Researcher: How does a small protein grip a site that mixes greasy side chains, positive charges and exposed backbone, where every polar group it covers must give up water? The target is an octanoyltransferase from unclassified Gammaproteobacteria, and the binder is a 79-residue minibinder.

Target sequence: MKSLIFKYLGKRPLYSVWQEMKIFTENRDQNTKDEIWFVEHHPVFTMGMNSDATHILESSNIPILELDRGGQVTYHGPGQLVVYMMFDLKRLGISVRKFVTSIENIIIGVVKNFGIKAEGKRSAPGVYVKDKKLAAIGLRIRKHCSYHGFSLNIDMDTQPFFMINPCGYEGLEVTQLKDLCSISNKKLVSKMIEKEINYEFNYKKR

Starting binder: MSDRDVTPEEFRELQREVQEKGLLSSLTEEDYDFLFDNEDTDVFLNFAPGGDPGFFIKPSNPELRNRQYDLLKSLLDKQ

Predicted complex (target, then binder):
């Protein structure tokens, strides 16, 4: 029987939680239960392994952390709920394509309860409301085991996102639940995500 | 030297082009798994506010790299 452990970490430095995820993923075996971690981070810019956007941040005192993920620079800060997903996808019996789509469905399902119509994009994982990104999905998968996860903007300072726009024009716009539906209760949103995860991944075995 | 060995740099460039054209959604489940769900490939999927979605895969050996390259190249050639 498979089971899933949910952990609520509060506000933590990203570096220490990142090290914990790496250790968990490196040391897990077929008997290790999957885990979901709900966390907020202190303000931090993060960069992927192949990012070339390292010069965007000259005018900021927000720390920069290079992570073991691909892709570009992003921002995390208080009021953004980060959800780390440590799954053995082979044991779970789902493909990477299904896993990414499932994450989008979880977020869409959560915000539907607030009357918000959100959508995923076929070529671009993530969740959007009227072309503004509400949630970002970022993963690493090694030997069928995932870590990292997704972020959902709830009630945060969005100004730092403008500091990472390398094009210097109408960069990607973001939105958040507070601006869409006056929701700012992170604990409520965490519990709703937990319910959607249980439904989406069918942890009730027959 | 075989004239079919793709360099890591050539493979990175092809992956970038495939991402820019949004071609991953056209893969069969089997071909998607060959790229993203095998033990010899390290997979990075990153999507964040302020950035374009992307993937980056690192096959552990040149034979696998050549095969994955051929698969992705076939998607471009069918455009």

Modeller: Every structure here is modelled, and every binding verdict is computed from its interface rather than measured. The binder's first strand pairs with the target strand carrying Leu139 and Ile141, while its second helix and the following loop lie against target Val96 and Arg97. Each mutant is made from, and compared with, the incumbent, the best design so far.

Researcher: True or false: with Ser25Val and Ala48His, the binder no longer binds as well as the incumbent.

Modeller: True, it is predicted to bind less well. These loop substitutions lose Ser25's faint contact with target Arg122 and Ala48's backbone hydrogen bond to target Lys133. Either could matter.

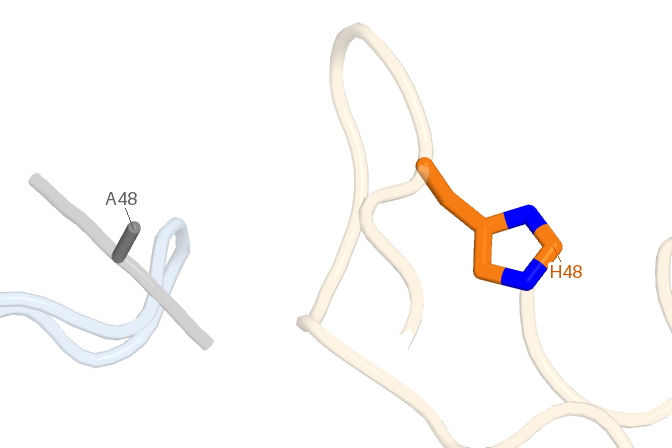
Ala48His, with no target residue near enough to draw; close-ups show old side chains gray, new ones orange and target residues blue. In every panel, a dashed line is a polar contact in that particular model; the discussion ignores those that don't recur across predictions.

Researcher: I need a binder at least as good as the incumbent. Does Leu27Met with Lys58Ala clear that bar?

Modeller: No, it falls short in the prediction. Loop residue Leu27 grazes target Arg97 and methionine doesn't, while position 58, on the second strand, has no steady contact either way. So little change hardly explains the drop.

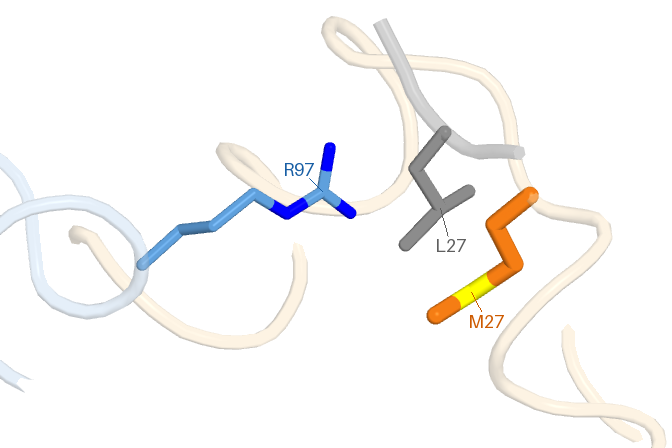
Leu27Met beside target Arg97.

Researcher: Do Glu39Asp and Gly50Thr disrupt association with the target?

Modeller: Yes, modelled association suffers. Loop residue Glu39 rests against target His144; aspartate hydrogen-bonds to it and forms a salt bridge with target Lys90. Thr50 loses glycine's light touch on target Leu172. Threonine may strain that loop, but the substitutions aren't separated.

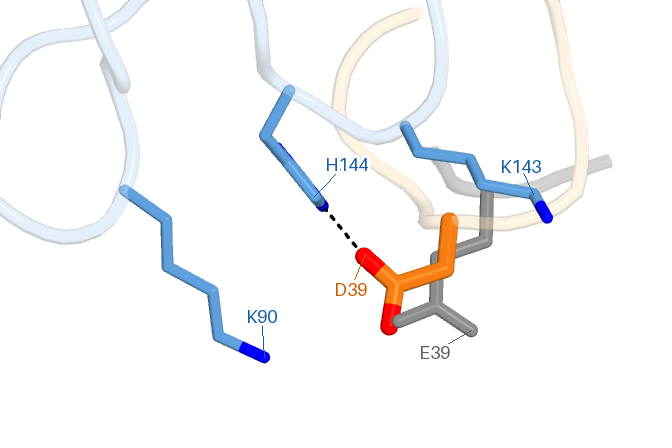
Glu39Asp with target Lys90, Lys143 and His144.

Researcher: True or false: Tyr32Gln leaves the binder weaker.

Modeller: False, it is expected to bind about as well. On the second helix, tyrosine's packing against target Arg97 gives way to a hydrogen bond, and binder Phe55 now leans on that arginine. The exchange seems even, so the incumbent stays.

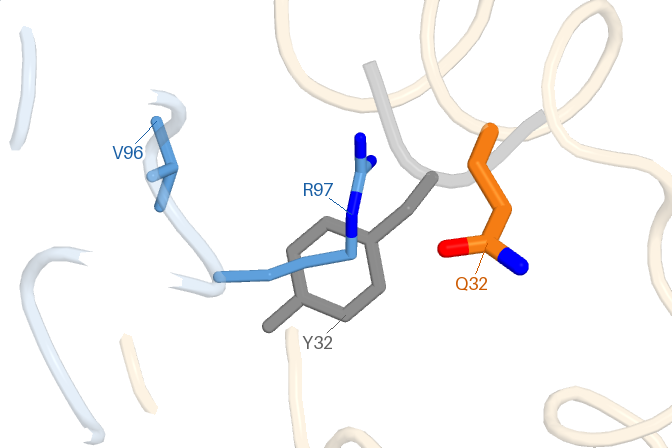
Tyr32Gln with target Val96 and Arg97.

Researcher: Does the mutant with Asn46Phe and Phe56Leu measure up to the incumbent?

Modeller: No, predicted binding is weaker. Asn46, on the first strand, fits against target Gly70 and Gly71, whereas phenylalanine only brushes target Asn50. On the second strand, Leu56 loses the original ring's contact with that asparagine. Both losses may contribute.

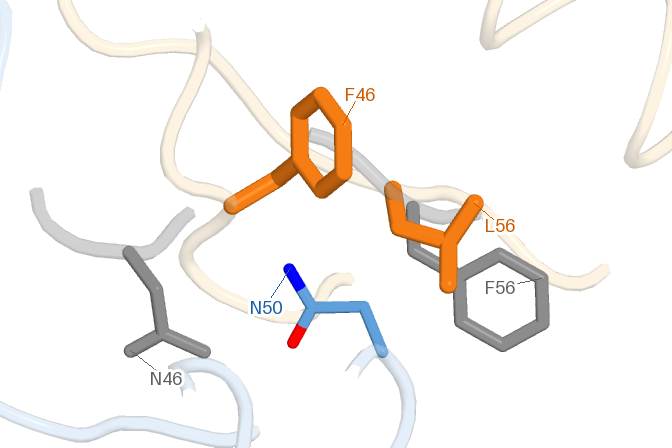
Asn46Phe and Phe56Leu near target Asn50.

Researcher: Do Val43Asn and Phe56Ala interfere with association?

Modeller: Yes, severely, in the prediction. Val43 pairs backbone to backbone with target Ile141. Asparagine still hydrogen-bonds to that backbone, but the regular pairing goes, Ala56 loses target Asn50, and the binder shifts. Asparagine's low strand preference may compound the loss of the ring.

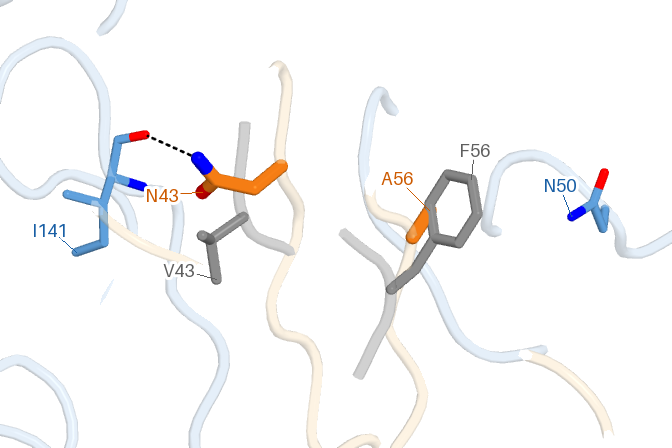
Val43Asn and Phe56Ala with target Asn50 and Ile141.

Researcher: True or false: Ala48Tyr weakens binding.

Modeller: False, predicted binding is about level, and the incumbent stays. The backbone hydrogen bond to target Lys133 disappears and tyrosine just skims target Ser123, while binder Phe55 gains target Arg97. Apparently that bond is dispensable and a large ring tolerable.

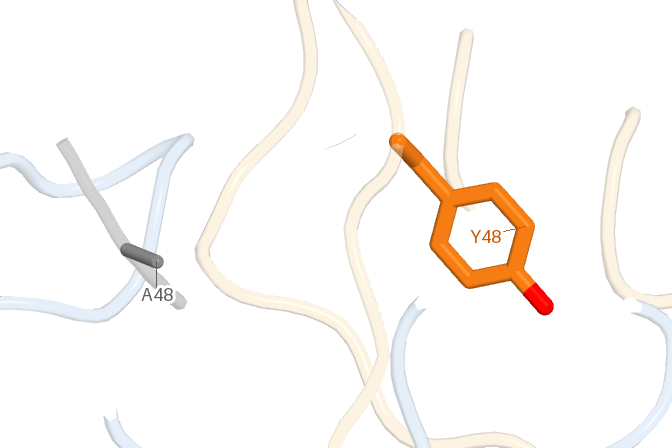
Ala48Tyr, with no target residue near enough to draw.

Researcher: Is Glu39Asp with Thr41Val at least as good as the incumbent?

Modeller: No, it is computed to fall short. Asp39 again engages target Lys90 and His144. Val41, on the first strand, grazes target Ile141 as threonine does, plus target Lys143, and binder Phe44 loses target Gly70. An added salt bridge guarantees nothing, perhaps because both charges must shed water.

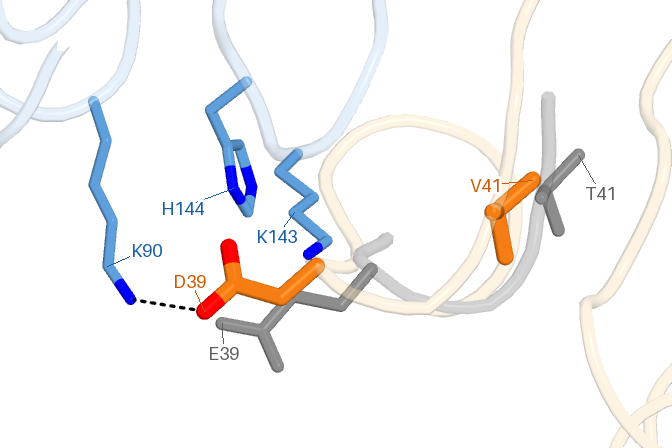
Glu39Asp and Thr41Val with target Lys90, Lys143 and His144.

Researcher: Do Glu29His and Val43Lys disrupt association?

Modeller: No, modelled association is essentially unaffected. His29, on the second helix, reaches target Arg97, where glutamate has no steady contact. Lys43 keeps the pairing with target Ile141, lies against it and target Val96, and hydrogen-bonds to target Lys143's backbone. The binder shifts, and its Asp42 loses packing on target Arg142. Gains and losses seem to cancel, leaving the incumbent in place.

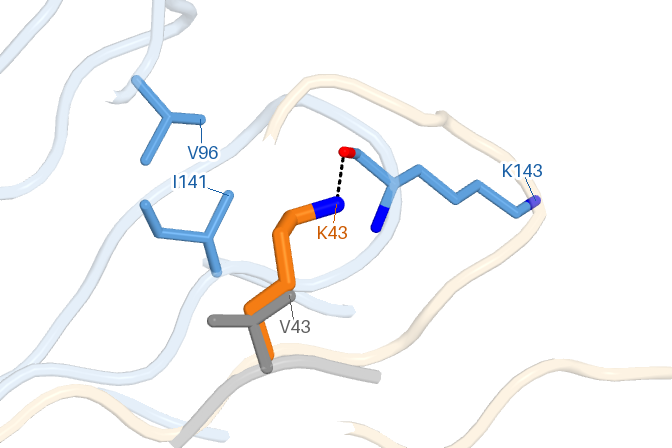
Val43Lys with target Val96, Ile141 and Lys143.

Researcher: True or false: with Glu29Gln and Asn38Gly, the binder holds on less well.

Modeller: True, according to the prediction. Position 29 still has no steady partner, and loop position 38 still only grazes target His144. Binder Phe44 loses target Asp68, but the substitutions' own contacts offer no explanation.

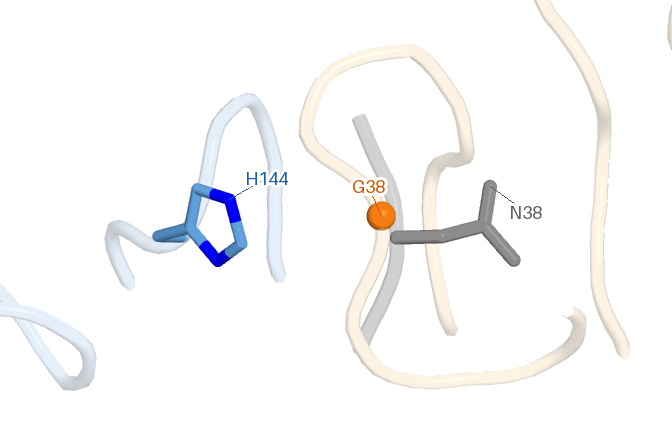
Asn38Gly beside target His144.

Researcher: Does Phe44Pro clear the incumbent's bar?

Modeller: No, it is predicted to fall far short. Phe44, in the first strand, lies against target Met49, Asp68, Arg69, Gly70 and Arg140. With proline, the binder can't be placed reliably. Proline removes that broad ring and a backbone NH, and probably distorts the pairing strand.

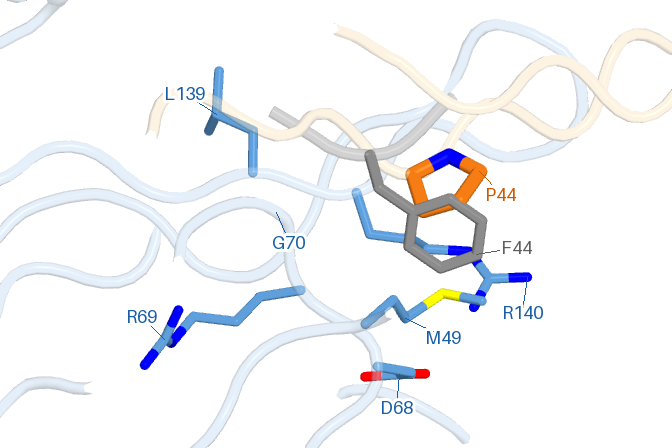
Phe44Pro with target Met49, Asp68, Arg69, Gly70, Leu139 and Arg140.

Researcher: Do Thr28Arg and Asp37Leu disturb association?

Modeller: Yes, predicted association is much poorer. Loop position 28 has no steady contact either way. Asp37, in the loop before the first strand, nestles against target Val96 and hydrogen-bonds to its backbone; leucine loses both interactions and rests on target His144. That makes position 37 the likelier cause, though it isn't isolated here.

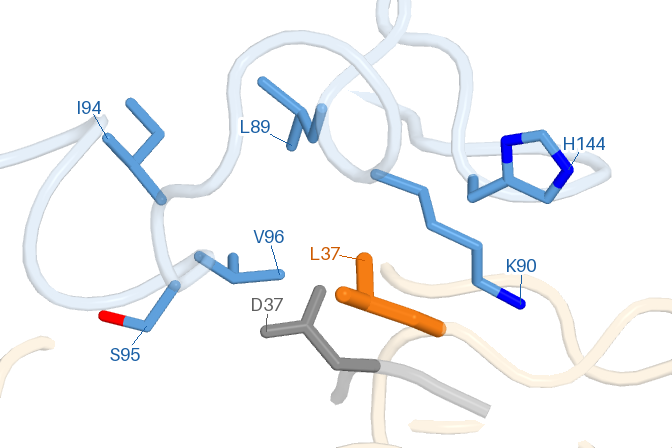
Asp37Leu with target residues including Ser95, Val96 and His144.

Researcher: True or false: Glu29Leu alone weakens the binder.

Modeller: True, expected binding drops. Neither side chain touches the target steadily, but binder Tyr32 loses target Arg97 and binder Phe44 loses target Asp68. The effect looks indirect.

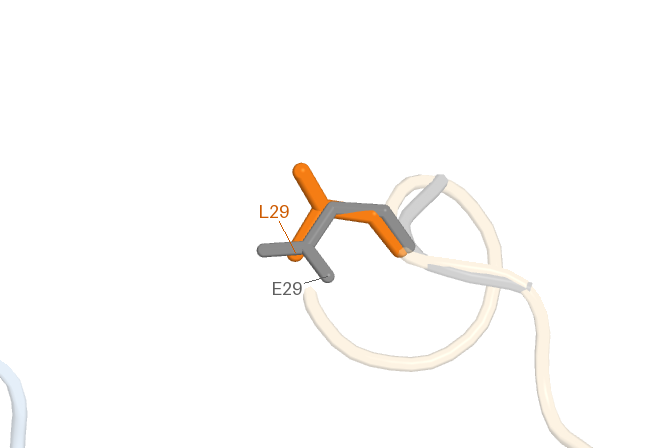
Glu29Leu, with no target residue near enough to draw.

Researcher: Does Ala48Ser at least match the incumbent?

Modeller: Yes, it surpasses it in the prediction and becomes the incumbent. Instead of bonding to target Lys133, the residue sits against target Gly120 and hydrogen-bonds to the backbone of target Ala124 and Gly126. The binder shifts, bringing its Phe47 onto target Val100 and Ile103. A small hydroxyl plausibly suits this loop's exposed backbone and lets the neighbouring ring settle in.

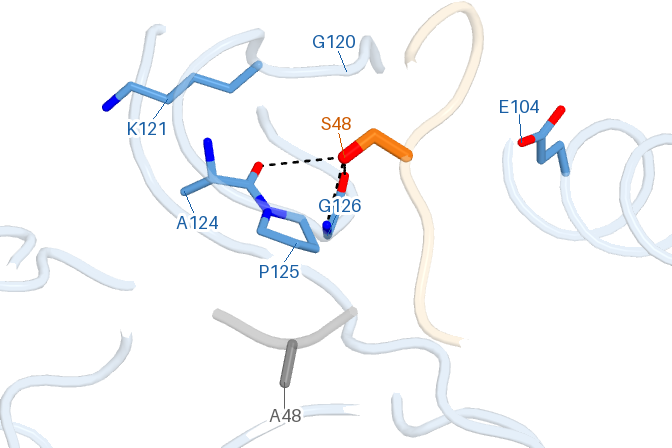
Ala48Ser with target residues including Gly120, Ala124 and Gly126.

Researcher: On that background, do Asn46Ser and Gly54Asp disrupt association?

Modeller: No, predicted association improves, and this mutant takes over as incumbent. Ser46 gives up target Gly70 and Gly71, keeps target Pro125 and hydrogen-bonds to target Ile137's backbone. On the second strand, where glycine has no steady contact, Asp54 hydrogen-bonds to target Asn50 and Gln72 and lies against target Gly71. A carboxylate suits those amide donors, but neither substitution can take sole credit.

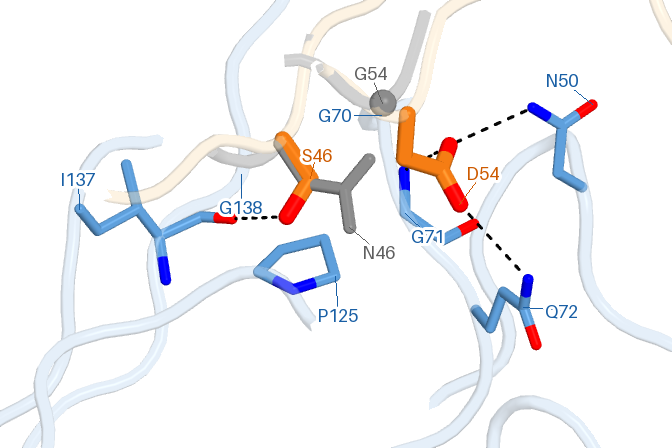
Asn46Ser and Gly54Asp with target residues including Asn50, Gln72, Pro125 and Ile137.

Researcher: True or false: adding Glu39Ser and Asp54His weakens binding.

Modeller: True, modelled binding declines. Ser39 only skims target Lys143 and His144, losing glutamate's firmer contact with the histidine. His54 rests on target Pro125, abandoning the hydrogen bonds to target Asn50 and Gln72. Binder Asp37 also loses its bond to target Val96. Any of these could contribute.

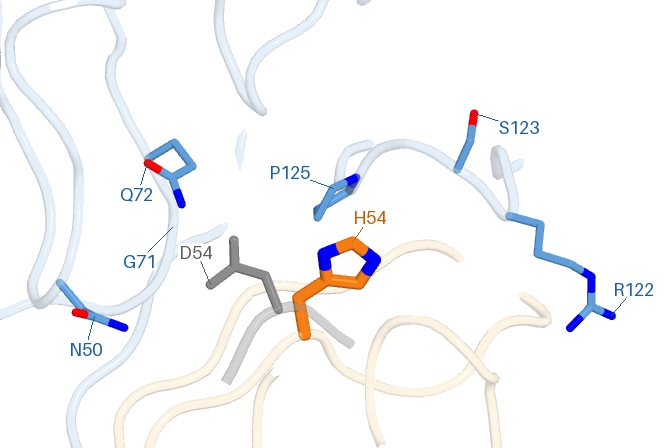
Asp54His with target residues including Asn50, Gln72 and Pro125.

Researcher: Is Asp37Ile at least as good as the incumbent?

Modeller: No, it is predicted to be far weaker. Isoleucine touches target Leu89, Val96 and His144 but loses aspartate's hydrogen bond to the Val96 backbone. As with leucine, a greasy side chain apparently can't replace that polar anchor, even with more neighbours.

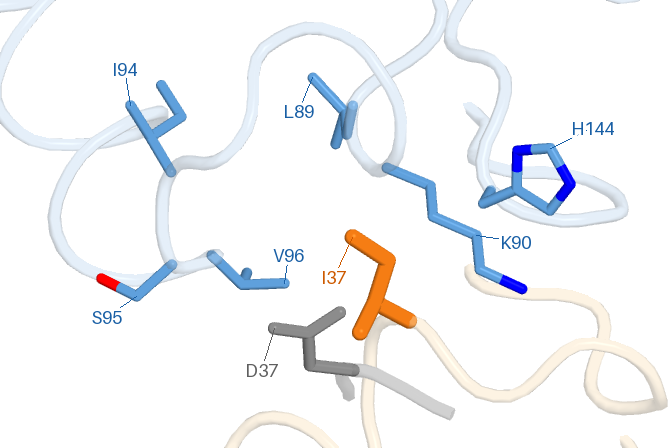
Asp37Ile with target residues including Leu89, Val96 and His144.

Researcher: Which design comes out best overall?

Modeller: The one carrying Asn46Ser, Ala48Ser and Gly54Asp. It is predicted to bind far better than the start, with a confidently modelled interface.

Final binder: MSDRDVTPEEFRELQREVQEKGLLSSLTEEDYDFLFDNEDTDVFLSFSPGGDPDFFIKPSNPELRNRQYDLLKSLLDKQ

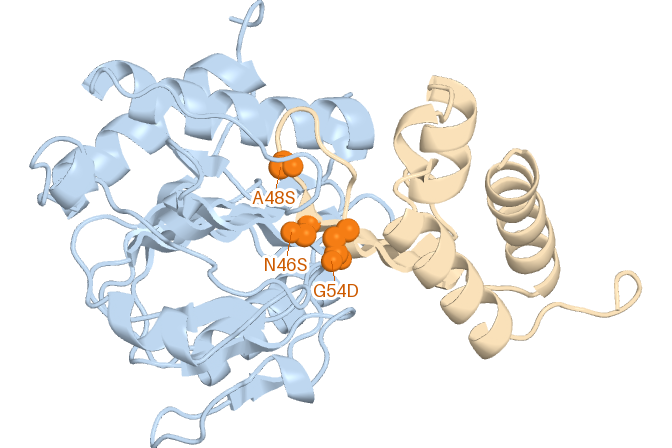
The final complex, with the target pale blue, the binder pale orange and side chains that differ from the start as orange spheres.

Researcher: What does this target want from a binder?

Modeller: The predictions favor an intact strand, with binder Val43 and Leu45 pairing with target Ile141 and Leu139, and Asp42 forming a salt bridge with target Arg140. Aromatic rings supply broad packing: binder Phe44 around target Met49 and Arg140, and Phe47 against target Val100, Ile103 and Leu139.

Around that core, they favor short polar side chains in the binder: Asp37 for the backbone of target Val96, Ser48 for the loop around target Pro125 and, as a pair, Ser46 and Asp54 for target Ile137's backbone and the Asn50 and Gln72 amides. Binder position 32 accepts tyrosine or glutamine.

They disfavor proline at binder position 44 and greasy replacements for Asp37 or Glu29. Binder Glu39 and Phe56 also look worth keeping, although every mutant that alters them carries a second substitution.